Biochemist: The surface this nanobody covers is mostly loops, bordered by a short strand and one face of a helix, on a RING-type domain-containing protein from Leotiomycetes.

The target sequence is MEFILRCNALKCRKELKDHAVVTTCSHVFCIECANQSQLSTSLRENRRTTCPACDMHLPNPDDVVVTNLNPSEDYKTSVLSGLNPSVIMECAGRALSFWAYQTTQEMFVPEV

The starting nanobody is EVQLVESGGGLVQAGGSLRLSCVASGITLDNGAVAWYRQPPGNERDWVATIHYDRISYADSVKGRFTVSRDNAKNTLYLQMNSLEPEDTATYYCWDSRNKIWGQGTLVTVSS

Predicted complex (target, then binder):
Amino acid sequence: MEFILRCNALKCRKELKDHAVVTTCSHVFCIECANQSQLSTSLRENRRTTCPACDMHLPNPDDVVVTNLNPSEDYKTSVLSGLNPSVIMECAGRALSFWAYQTTQEMFVPEV
Amino acid sequence: EVQLVESGGGLVQAGGSLRLSCVASGITLDNGAVAWYRQPPGNERDWVATIHYDRISYADSVKGRFTVSRDNAKNTLYLQMNSLEPEDTATYYCWDSRNKIWGQGTLVTVSS
Repeated sequence: MEFILRCNALKCRKELKDHAVVTTCSHVFCIECANQSQLSTSLRENRRTTCPACDMHLPNPDDVVVTNLNPSEDYKTSVLSGLNPSVIMECAGRALSFWAYQTTQEMFVPEV
Repeated sequence: EVQLVESGGGLVQAGGSLRLSCVASGITLDNGAVAWYRQPPGNERDWVATIHYDRISYADSVKGRFTVSRDNAKNTLYLQMNSLEPEDTATYYCWDSRNKIWGQGTLVTVSS
């Protein structure tokens, strides 16, 4: 099964390869679209940052995260070690919910 | 069918309190970011608060006076509004980012 993410900016939709910008509203963007929408500026100068895909207000720095889509083995070991099973299950559940939403988004995108 | 229904609005004196509810049907609110917005008469819709999992953010104008909560068993989002001011007069809407839907709104009028 192949797992492909596409930029959620309707005019872009490029395949995401190495890095992506992820929002708390479960949307994902390429670096270029994120910069154009000022998502990558984690500075809270005006607190009016909004998601370009759904217009959700993103006032906190943690509402927008740059994610490495191909994390190293050392990184995975480092971040997973020490997590108790309940935290692991919660993290997996949140990750699967994100992918389920993104998959549904691709199924319902209107044709041009 | 997916819909959001707000209730609990009404007329209240300055300094009073109201509790708004947003009941979702056809979707589950606990999987994505859900927000409260308000539209004062003759003005643009303003962001009030957002909840995503256990993370809550508030607009500066309401911080300390308004509290958001969610009851997953009832699929309901709440907005407790205390120390109401005439400037809080608006139609209040809930917004679900994943389904991109608004409720119909509930009117709050704060008289001095």

Structural biologist: That surface offers a hydrophobic patch around target Cys25 and Met56, an acidic pair in Asp62 and Asp63, and exposed backbone for hydrogen bonds. Every structure and binding effect we discuss is computed, not measured. Numbering runs sequentially along each chain, without an antibody scheme.

Biochemist: Is the binder improved by swapping its alanine 33 to leucine, serine 97 to glutamate and arginine 98 to histidine? The first two rest against target Cys25 and Met56, while the arginine hydrogen-bonds to target Ser26, Ser97 and Tyr101.

Structural biologist: It appears not; predicted binding worsens. The variant has no reliable placement, so its contacts cannot tell us why.

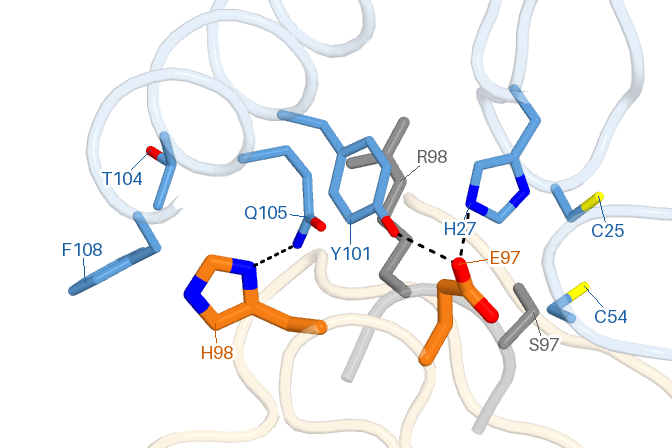
Binder serine 97 to glutamate and arginine 98 to histidine, old side chains gray and new ones orange, with target Cys25, Cys54 and Tyr101 in blue. Here and below, any dashes link polar atoms that lie close in one sampled model; a bond that most other predictions lack is treated as absent in the text.

Biochemist: Predict the consequence of threonine 50 to alanine, arginine 98 to asparagine and lysine 100 to glycine. The threonine grazes target Met56 and His57; the lysine bonds to target Ala53's backbone and lies against Cys54.

Structural biologist: Weaker engagement is predicted, with no clear binding position. Shortening two long hydrogen-bond donors may be costly.

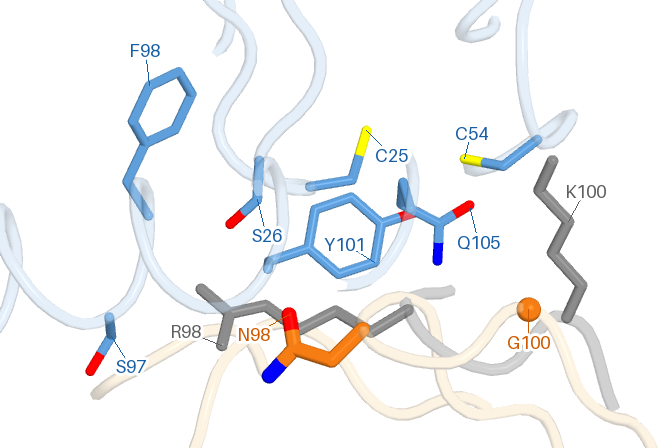
Arginine 98 to asparagine and lysine 100 to glycine, near target Ser26, Cys54 and Tyr101.

Biochemist: Against the best design so far, still the start, do alanine 33 to valine, tyrosine 53 to methionine and serine 57 to alanine help? The tyrosine leans on target Arg94, and the serine bonds to target Asn60.

Structural biologist: No, modelled binding declines. The new contacts are uncertain, though alanine has no hydroxyl to offer target Asn60.

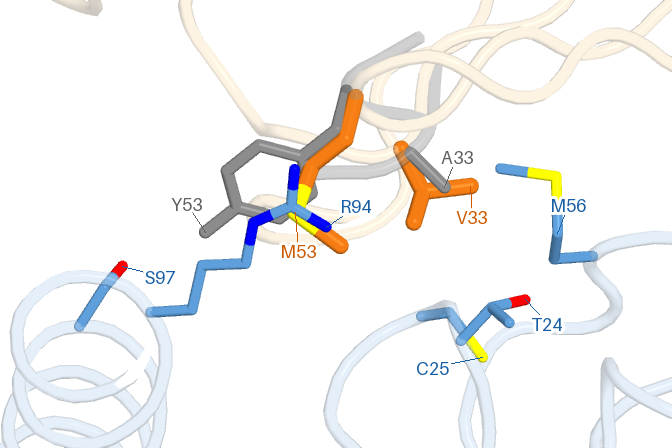
Alanine 33 to valine and tyrosine 53 to methionine, overlaid on the earlier pose near target Met56 and Arg94.

Biochemist: Is histidine 52 to lysine alone an improvement? This CDR2 histidine sits against target Thr24 and bonds to its backbone.

Structural biologist: It appears not; computed binding worsens and the placement is unsettled. In this background, a flexible lysine may not make up for the ring's fit.

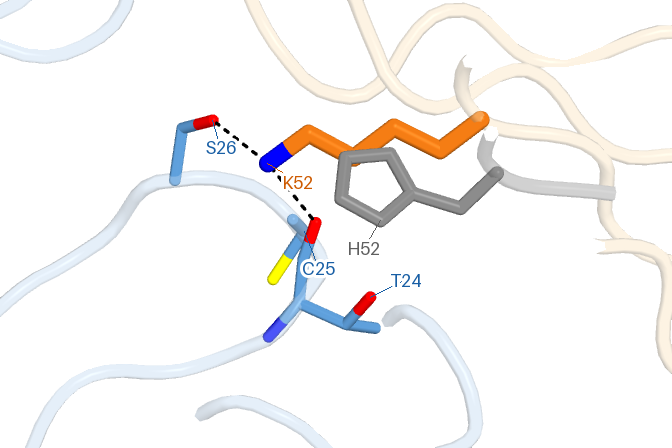
Histidine 52 to lysine, beside target Thr24, Cys25 and Ser26.

Biochemist: What should follow from tyrosine 53 to phenylalanine, aspartate 54 to glutamate and arginine 98 to lysine? The first two meet target Arg94, the aspartate only faintly.

Structural biologist: Weaker engagement is predicted, with no dependable structure. The swaps are conservative, but lysine may be unable to bridge two target serines as arginine's branched tip can.

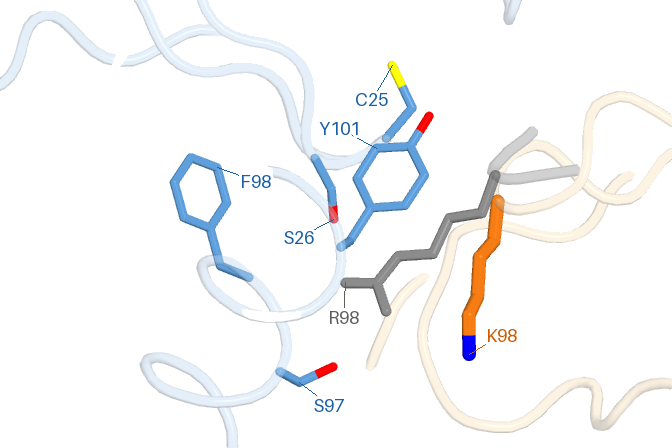
Arginine 98 to lysine, overlaid on the earlier pose near target Ser26, Ser97 and Tyr101.

Biochemist: Does a variant with asparagine 31 to aspartate, arginine 55 to leucine and serine 97 to tyrosine beat the start? The asparagine brushes the target's own Ser97; the arginine forms salt bridges with target Asp62 and Asp63.

Structural biologist: No, predicted binding declines, and the orientation is unclear. Leucine cannot pair with those acids, and tyrosine may crowd the hydrophobic patch.

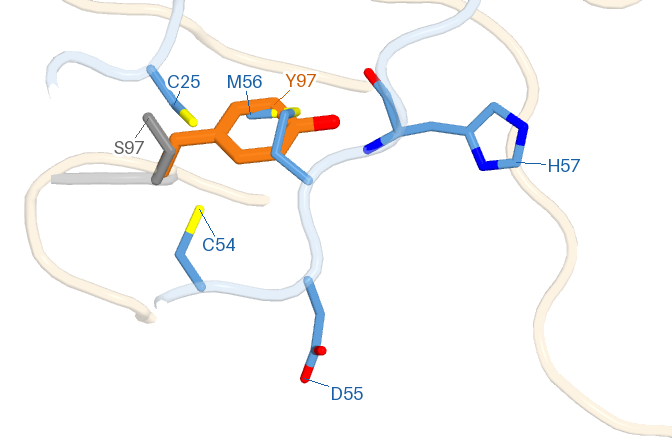
Binder serine 97 to tyrosine, overlaid on the earlier pose near target Cys25, Cys54 and Met56.

Biochemist: Is the binder improved by histidine 52 to glutamine, tryptophan 95 to methionine and arginine 98 to alanine? The tryptophan covers target Cys54 and Met56.

Structural biologist: It appears not; modelled binding worsens, without a trustworthy arrangement. Losing both rings and the arginine's hydrogen bonds could all contribute.

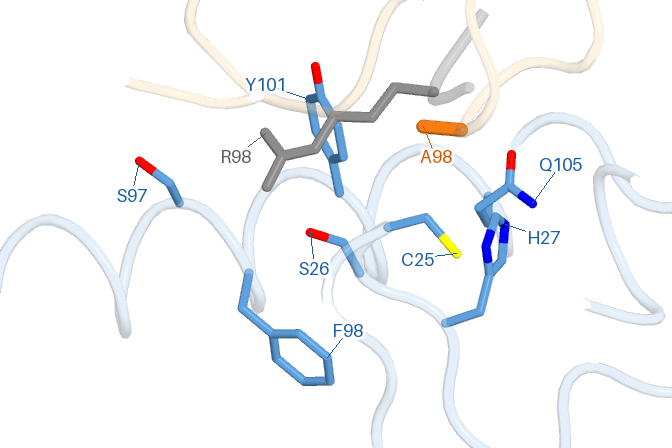
Arginine 98 to alanine, near target Ser26, Ser97 and Tyr101.

Biochemist: Predict the effect of aspartate 54 to tyrosine, arginine 55 to tyrosine and lysine 100 to isoleucine. These charged residues face target Arg94, the acidic pair and Ala53, respectively.

Structural biologist: Weaker engagement is expected, and the new contacts are in doubt. Tyrosine cannot keep the salt bridges, nor can isoleucine's side chain donate a hydrogen bond, so either loss might matter.

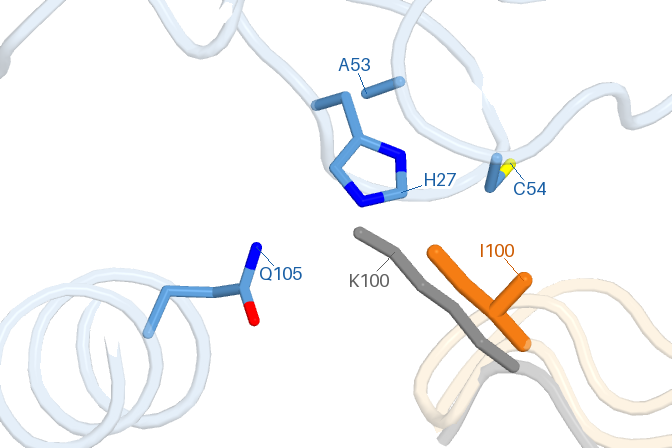
Lysine 100 to isoleucine, overlaid on the earlier pose near target Ala53 and Cys54.

Biochemist: Compared with the start, do alanine 35 to tyrosine, tyrosine 53 to tryptophan and arginine 98 to serine improve binding? The alanine only just reaches target Met56.

Structural biologist: No, computed binding declines, with the geometry unresolved. The added bulk may not fit, and serine is probably too short to reach the arginine's partners.

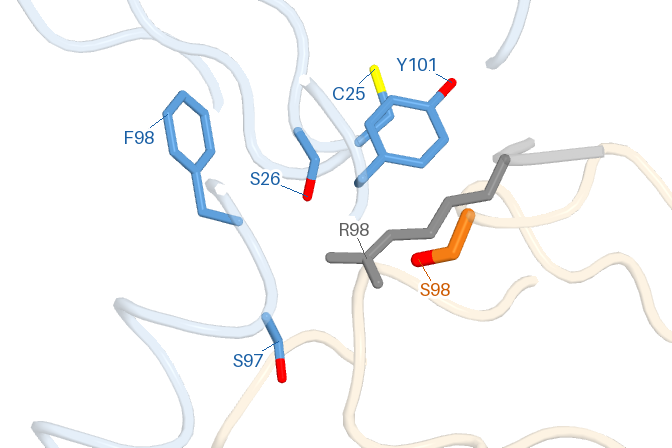
Arginine 98 to serine, near target Ser26, Ser97 and Tyr101.

Biochemist: Is the binder improved by asparagine 31 to aspartate on its own? This CDR1 residue makes only a glancing contact with target Ser97, on the helix.

Structural biologist: It appears so; predicted binding improves, making this the best design so far. The aspartate rests against target Ser97 and hydrogen-bonds to it, plausibly because a carboxylate is a stronger acceptor than an amide. That seems to outweigh binder Ala33 losing target Cys25 and binder Trp95 losing target Cys54. In the earlier triple variant, the other swaps presumably mask this gain.

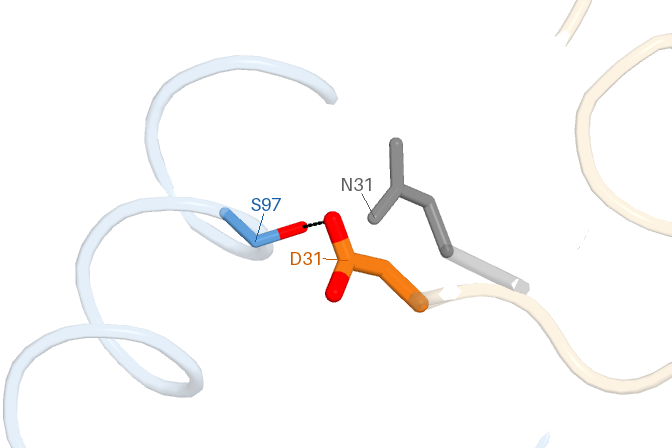
Asparagine 31 to aspartate, beside target Ser97.

Biochemist: With binder Asp31 carried forward, predict the consequence of valine 34 to isoleucine, tyrosine 53 to leucine and serine 57 to tyrosine. The valine skims target Met56; the others meet target Arg94 and Asn60.

Structural biologist: Much weaker engagement is predicted, with no settled placement. Leucine lacks a flat face for target Arg94, and tyrosine may be too long to keep the serine's hydrogen bond.

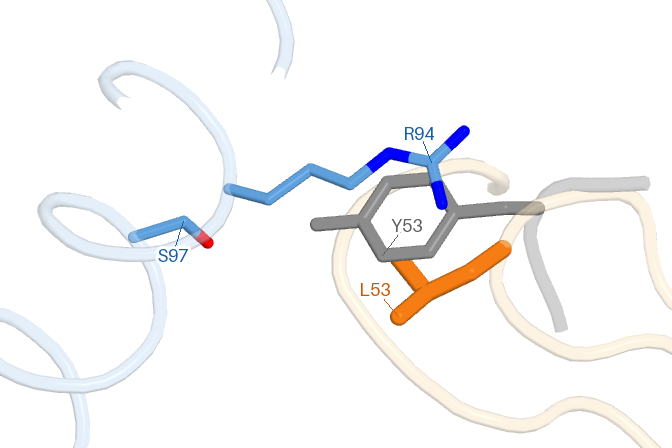
Tyrosine 53 to leucine, overlaid on the earlier pose near target Arg94 and Ser97.

Biochemist: Against the best design so far, do aspartate 54 to glutamate, tryptophan 95 to phenylalanine and asparagine 99 to histidine improve binding? Only the tryptophan, in CDR3, has a steady contact, with target Met56.

Structural biologist: Yes, modelled binding improves greatly, and all three swaps are kept. Phenylalanine still covers target Met56, glutamate grazes target Arg94, and histidine finds no lasting partner. A smaller ring might sit more comfortably, but the contacts do not explain so large a gain, and no single swap can take the credit.

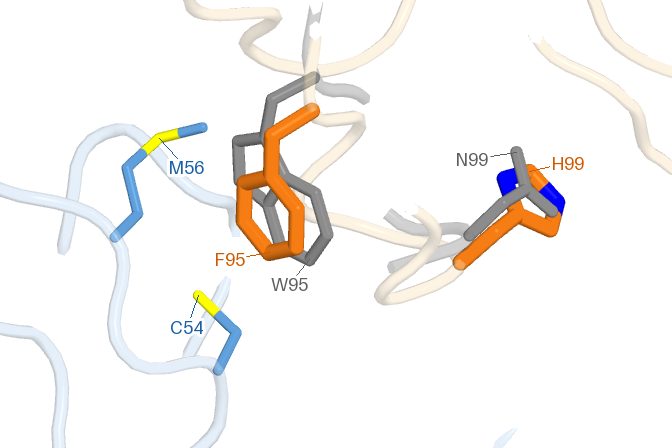
Tryptophan 95 to phenylalanine and asparagine 99 to histidine, with target Cys54 and Met56.

Biochemist: Is that design improved by tyrosine 53 to arginine, serine 97 to asparagine and arginine 98 to isoleucine? The old residues meet target Arg94, the hydrophobic patch, and target Ser26, Ser97 and Tyr101, respectively.

Structural biologist: It appears not; predicted binding worsens sharply, and no convincing complex forms. The new arginine could repel target Arg94, while isoleucine has no polar tip for the target serines.

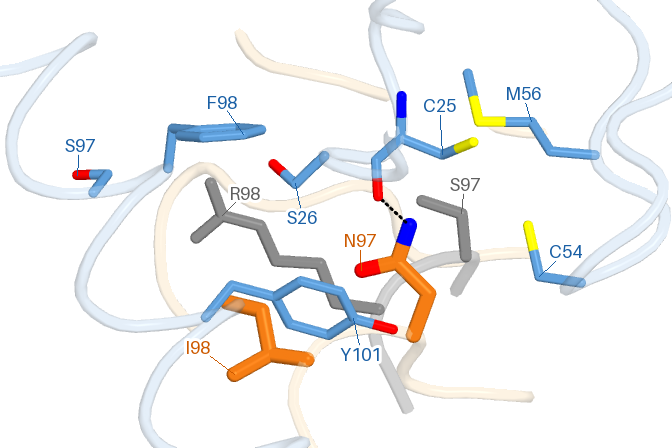
Binder arginine 98 to isoleucine and serine 97 to asparagine, near target Ser26, Met56 and Tyr101.

Biochemist: What should follow from phenylalanine 95 to aspartate alone, where the ring lies on target Met56?

Structural biologist: Far weaker engagement is expected. The variant's position is uncertain, but the likely cost is burying a charge against a nonpolar side chain while giving up the ring's packing.

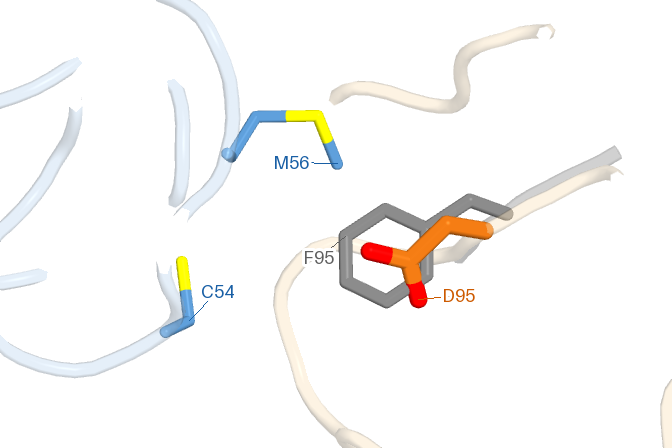
Phenylalanine 95 to aspartate, near target Cys54 and Met56.

Biochemist: Do glycine 32 to serine, histidine 52 to lysine and isoleucine 56 to lysine beat the best design so far? The histidine now simply rests on target Thr24, and the other two have no steady target contact.

Structural biologist: Yes, computed binding improves, and all three carry forward. Binder Lys52 hydrogen-bonds to target Thr24's backbone and to Ser26, while the other two still lack partners. Binder Lys63, in the framework, also ends up near target Arg47, a possible repulsion. The new bonds may help, but histidine 52 to lysine alone fares worse in the starting design, so any benefit seems to depend on the surrounding sequence.

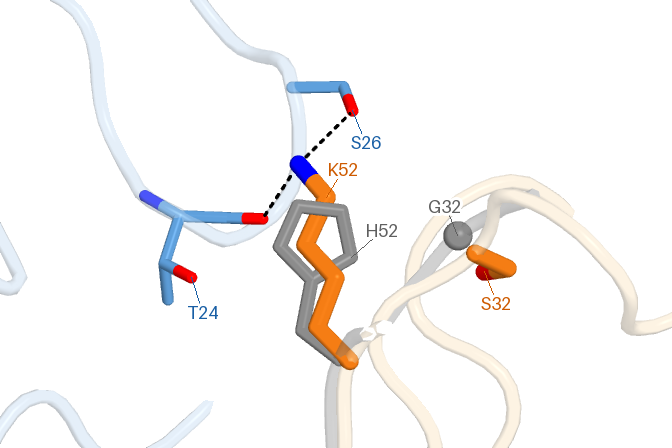
Histidine 52 to lysine and glycine 32 to serine, with target Thr24 and Ser26.

Biochemist: Is this binder improved by alanine 33 to valine, lysine 52 to arginine and arginine 55 to tyrosine? The alanine touches target Met56, the lysine makes those new bonds, and the arginine holds the acidic pair.

Structural biologist: It appears not; modelled binding is far worse, without a reliable orientation. Losing the salt bridges is a plausible cause, though the swaps cannot be separated here.

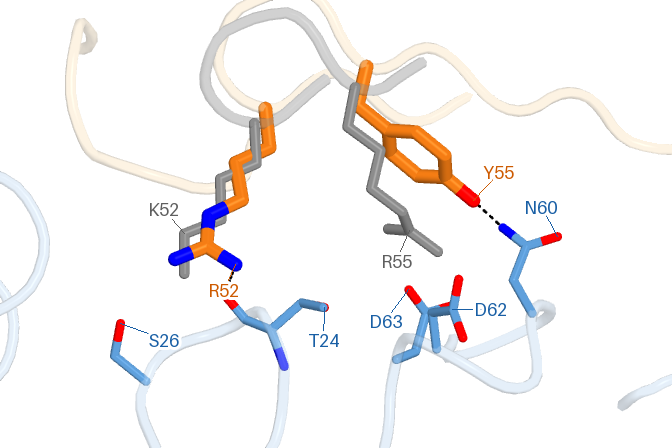
Arginine 55 to tyrosine and lysine 52 to arginine, near target Thr24, Ser26, Asp62 and Asp63.

Biochemist: Predict the consequence of alanine 33 to valine by itself, at that CDR1 contact with target Met56.

Structural biologist: Weaker engagement is predicted. Valine reaches target Thr24 and Cys25 as well as Met56, but its neighbours' contacts change. Binder Lys52 settles against target Thr24 and loses its bond to Ser26, binder Ser97 leaves target Cys25, and binder Arg98 fits less closely against target Ser26. The extra bulk seems to cost more nearby than it gains directly.

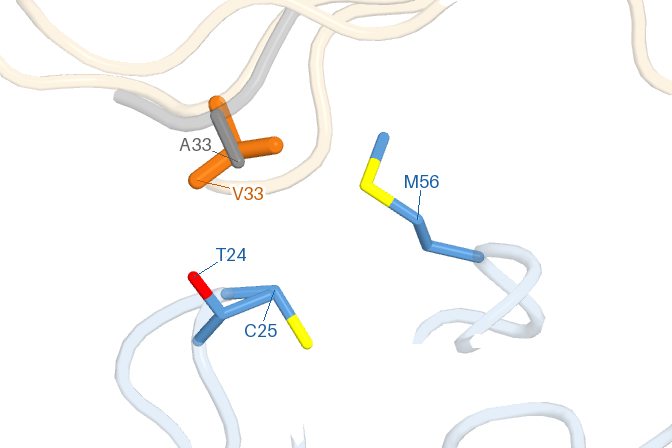
Alanine 33 to valine, beside target Thr24, Cys25 and Met56.

Biochemist: Compared with the best design so far, do arginine 55 to glutamine, serine 57 to glutamate and serine 97 to arginine help? These positions meet the acidic pair, target Asn60 and the hydrophobic patch.

Structural biologist: No, predicted binding declines steeply, and the contacts are unresolved. CDR2 becomes more negative beside an acidic loop, and a large charged group faces the patch; both could hurt.

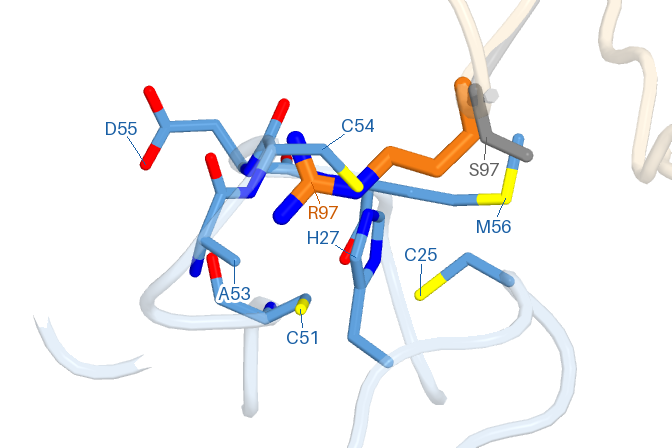
Binder serine 97 to arginine, overlaid on the earlier pose near target Cys25, Cys54 and Met56.

Biochemist: Is the binder improved by tyrosine 53 to alanine, arginine 55 to leucine and arginine 98 to phenylalanine? The tyrosine lies on target Arg94, and the arginines engage the target's acidic pair and two serines.

Structural biologist: It appears not; computed binding is much worse, with no credible placement. Nonpolar side chains probably cannot stand in for either arginine's polar bonds.

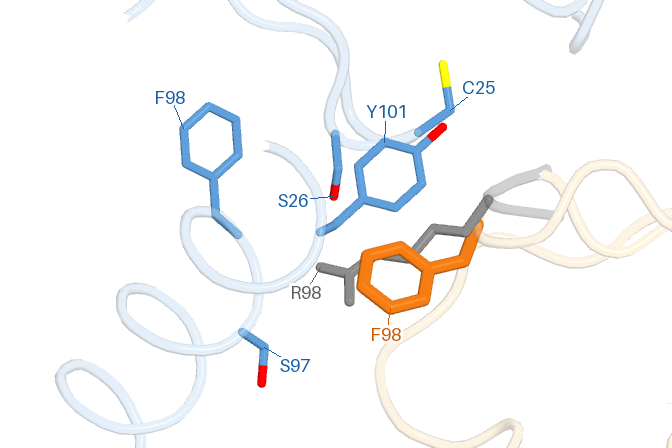
Arginine 98 to phenylalanine, near target Ser26, Ser97 and Tyr101.

Biochemist: Which design comes out best overall?

Structural biologist: The one combining asparagine 31 to aspartate, glycine 32 to serine, histidine 52 to lysine, aspartate 54 to glutamate, isoleucine 56 to lysine, tryptophan 95 to phenylalanine and asparagine 99 to histidine. It is predicted to bind far better than the start, and its interface is modelled with confidence.

Its sequence is EVQLVESGGGLVQAGGSLRLSCVASGITLDDSAVAWYRQPPGNERDWVATIKYERKSYADSVKGRFTVSRDNAKNTLYLQMNSLEPEDTATYYCFDSRHKIWGQGTLVTVSS

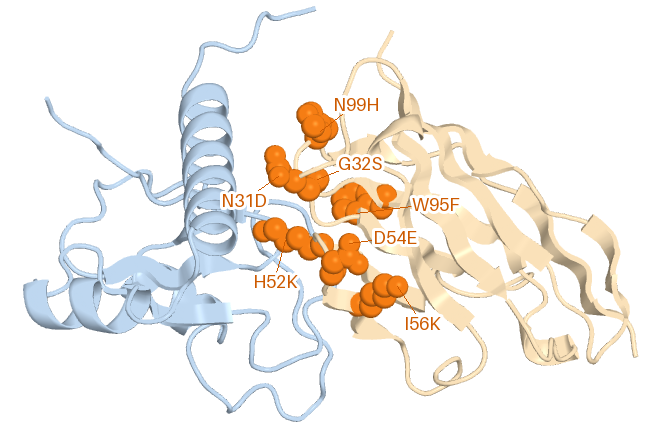
The whole final complex, target pale blue and binder pale orange, with side chains that differ from the start as orange spheres.

Biochemist: So what does this target want from a binder?

Structural biologist: The predictions favor a close fit over target Met56, with an aromatic ring at binder position 95 and small residues at 33 and 97. Around that, they favor polar partners: binder Asp31 for target Ser97, binder Arg55 for target Asp62 and Asp63, and binder Arg98 for target Ser26, Ser97 and Tyr101. Every variant replacing either arginine fares worse, though always alongside other swaps.

The favored design also keeps binder Tyr53 on target Arg94, binder Ser57 bonded to target Asn60, and framework Tyr37 and Trp47 at target His57. Binder Lys100 and, in this background, Lys52 donate hydrogen bonds to exposed target backbone. The predictions argue against a negative charge at binder position 95, extra bulk at 33 and probably 97, and trading these polar contacts for hydrophobic ones.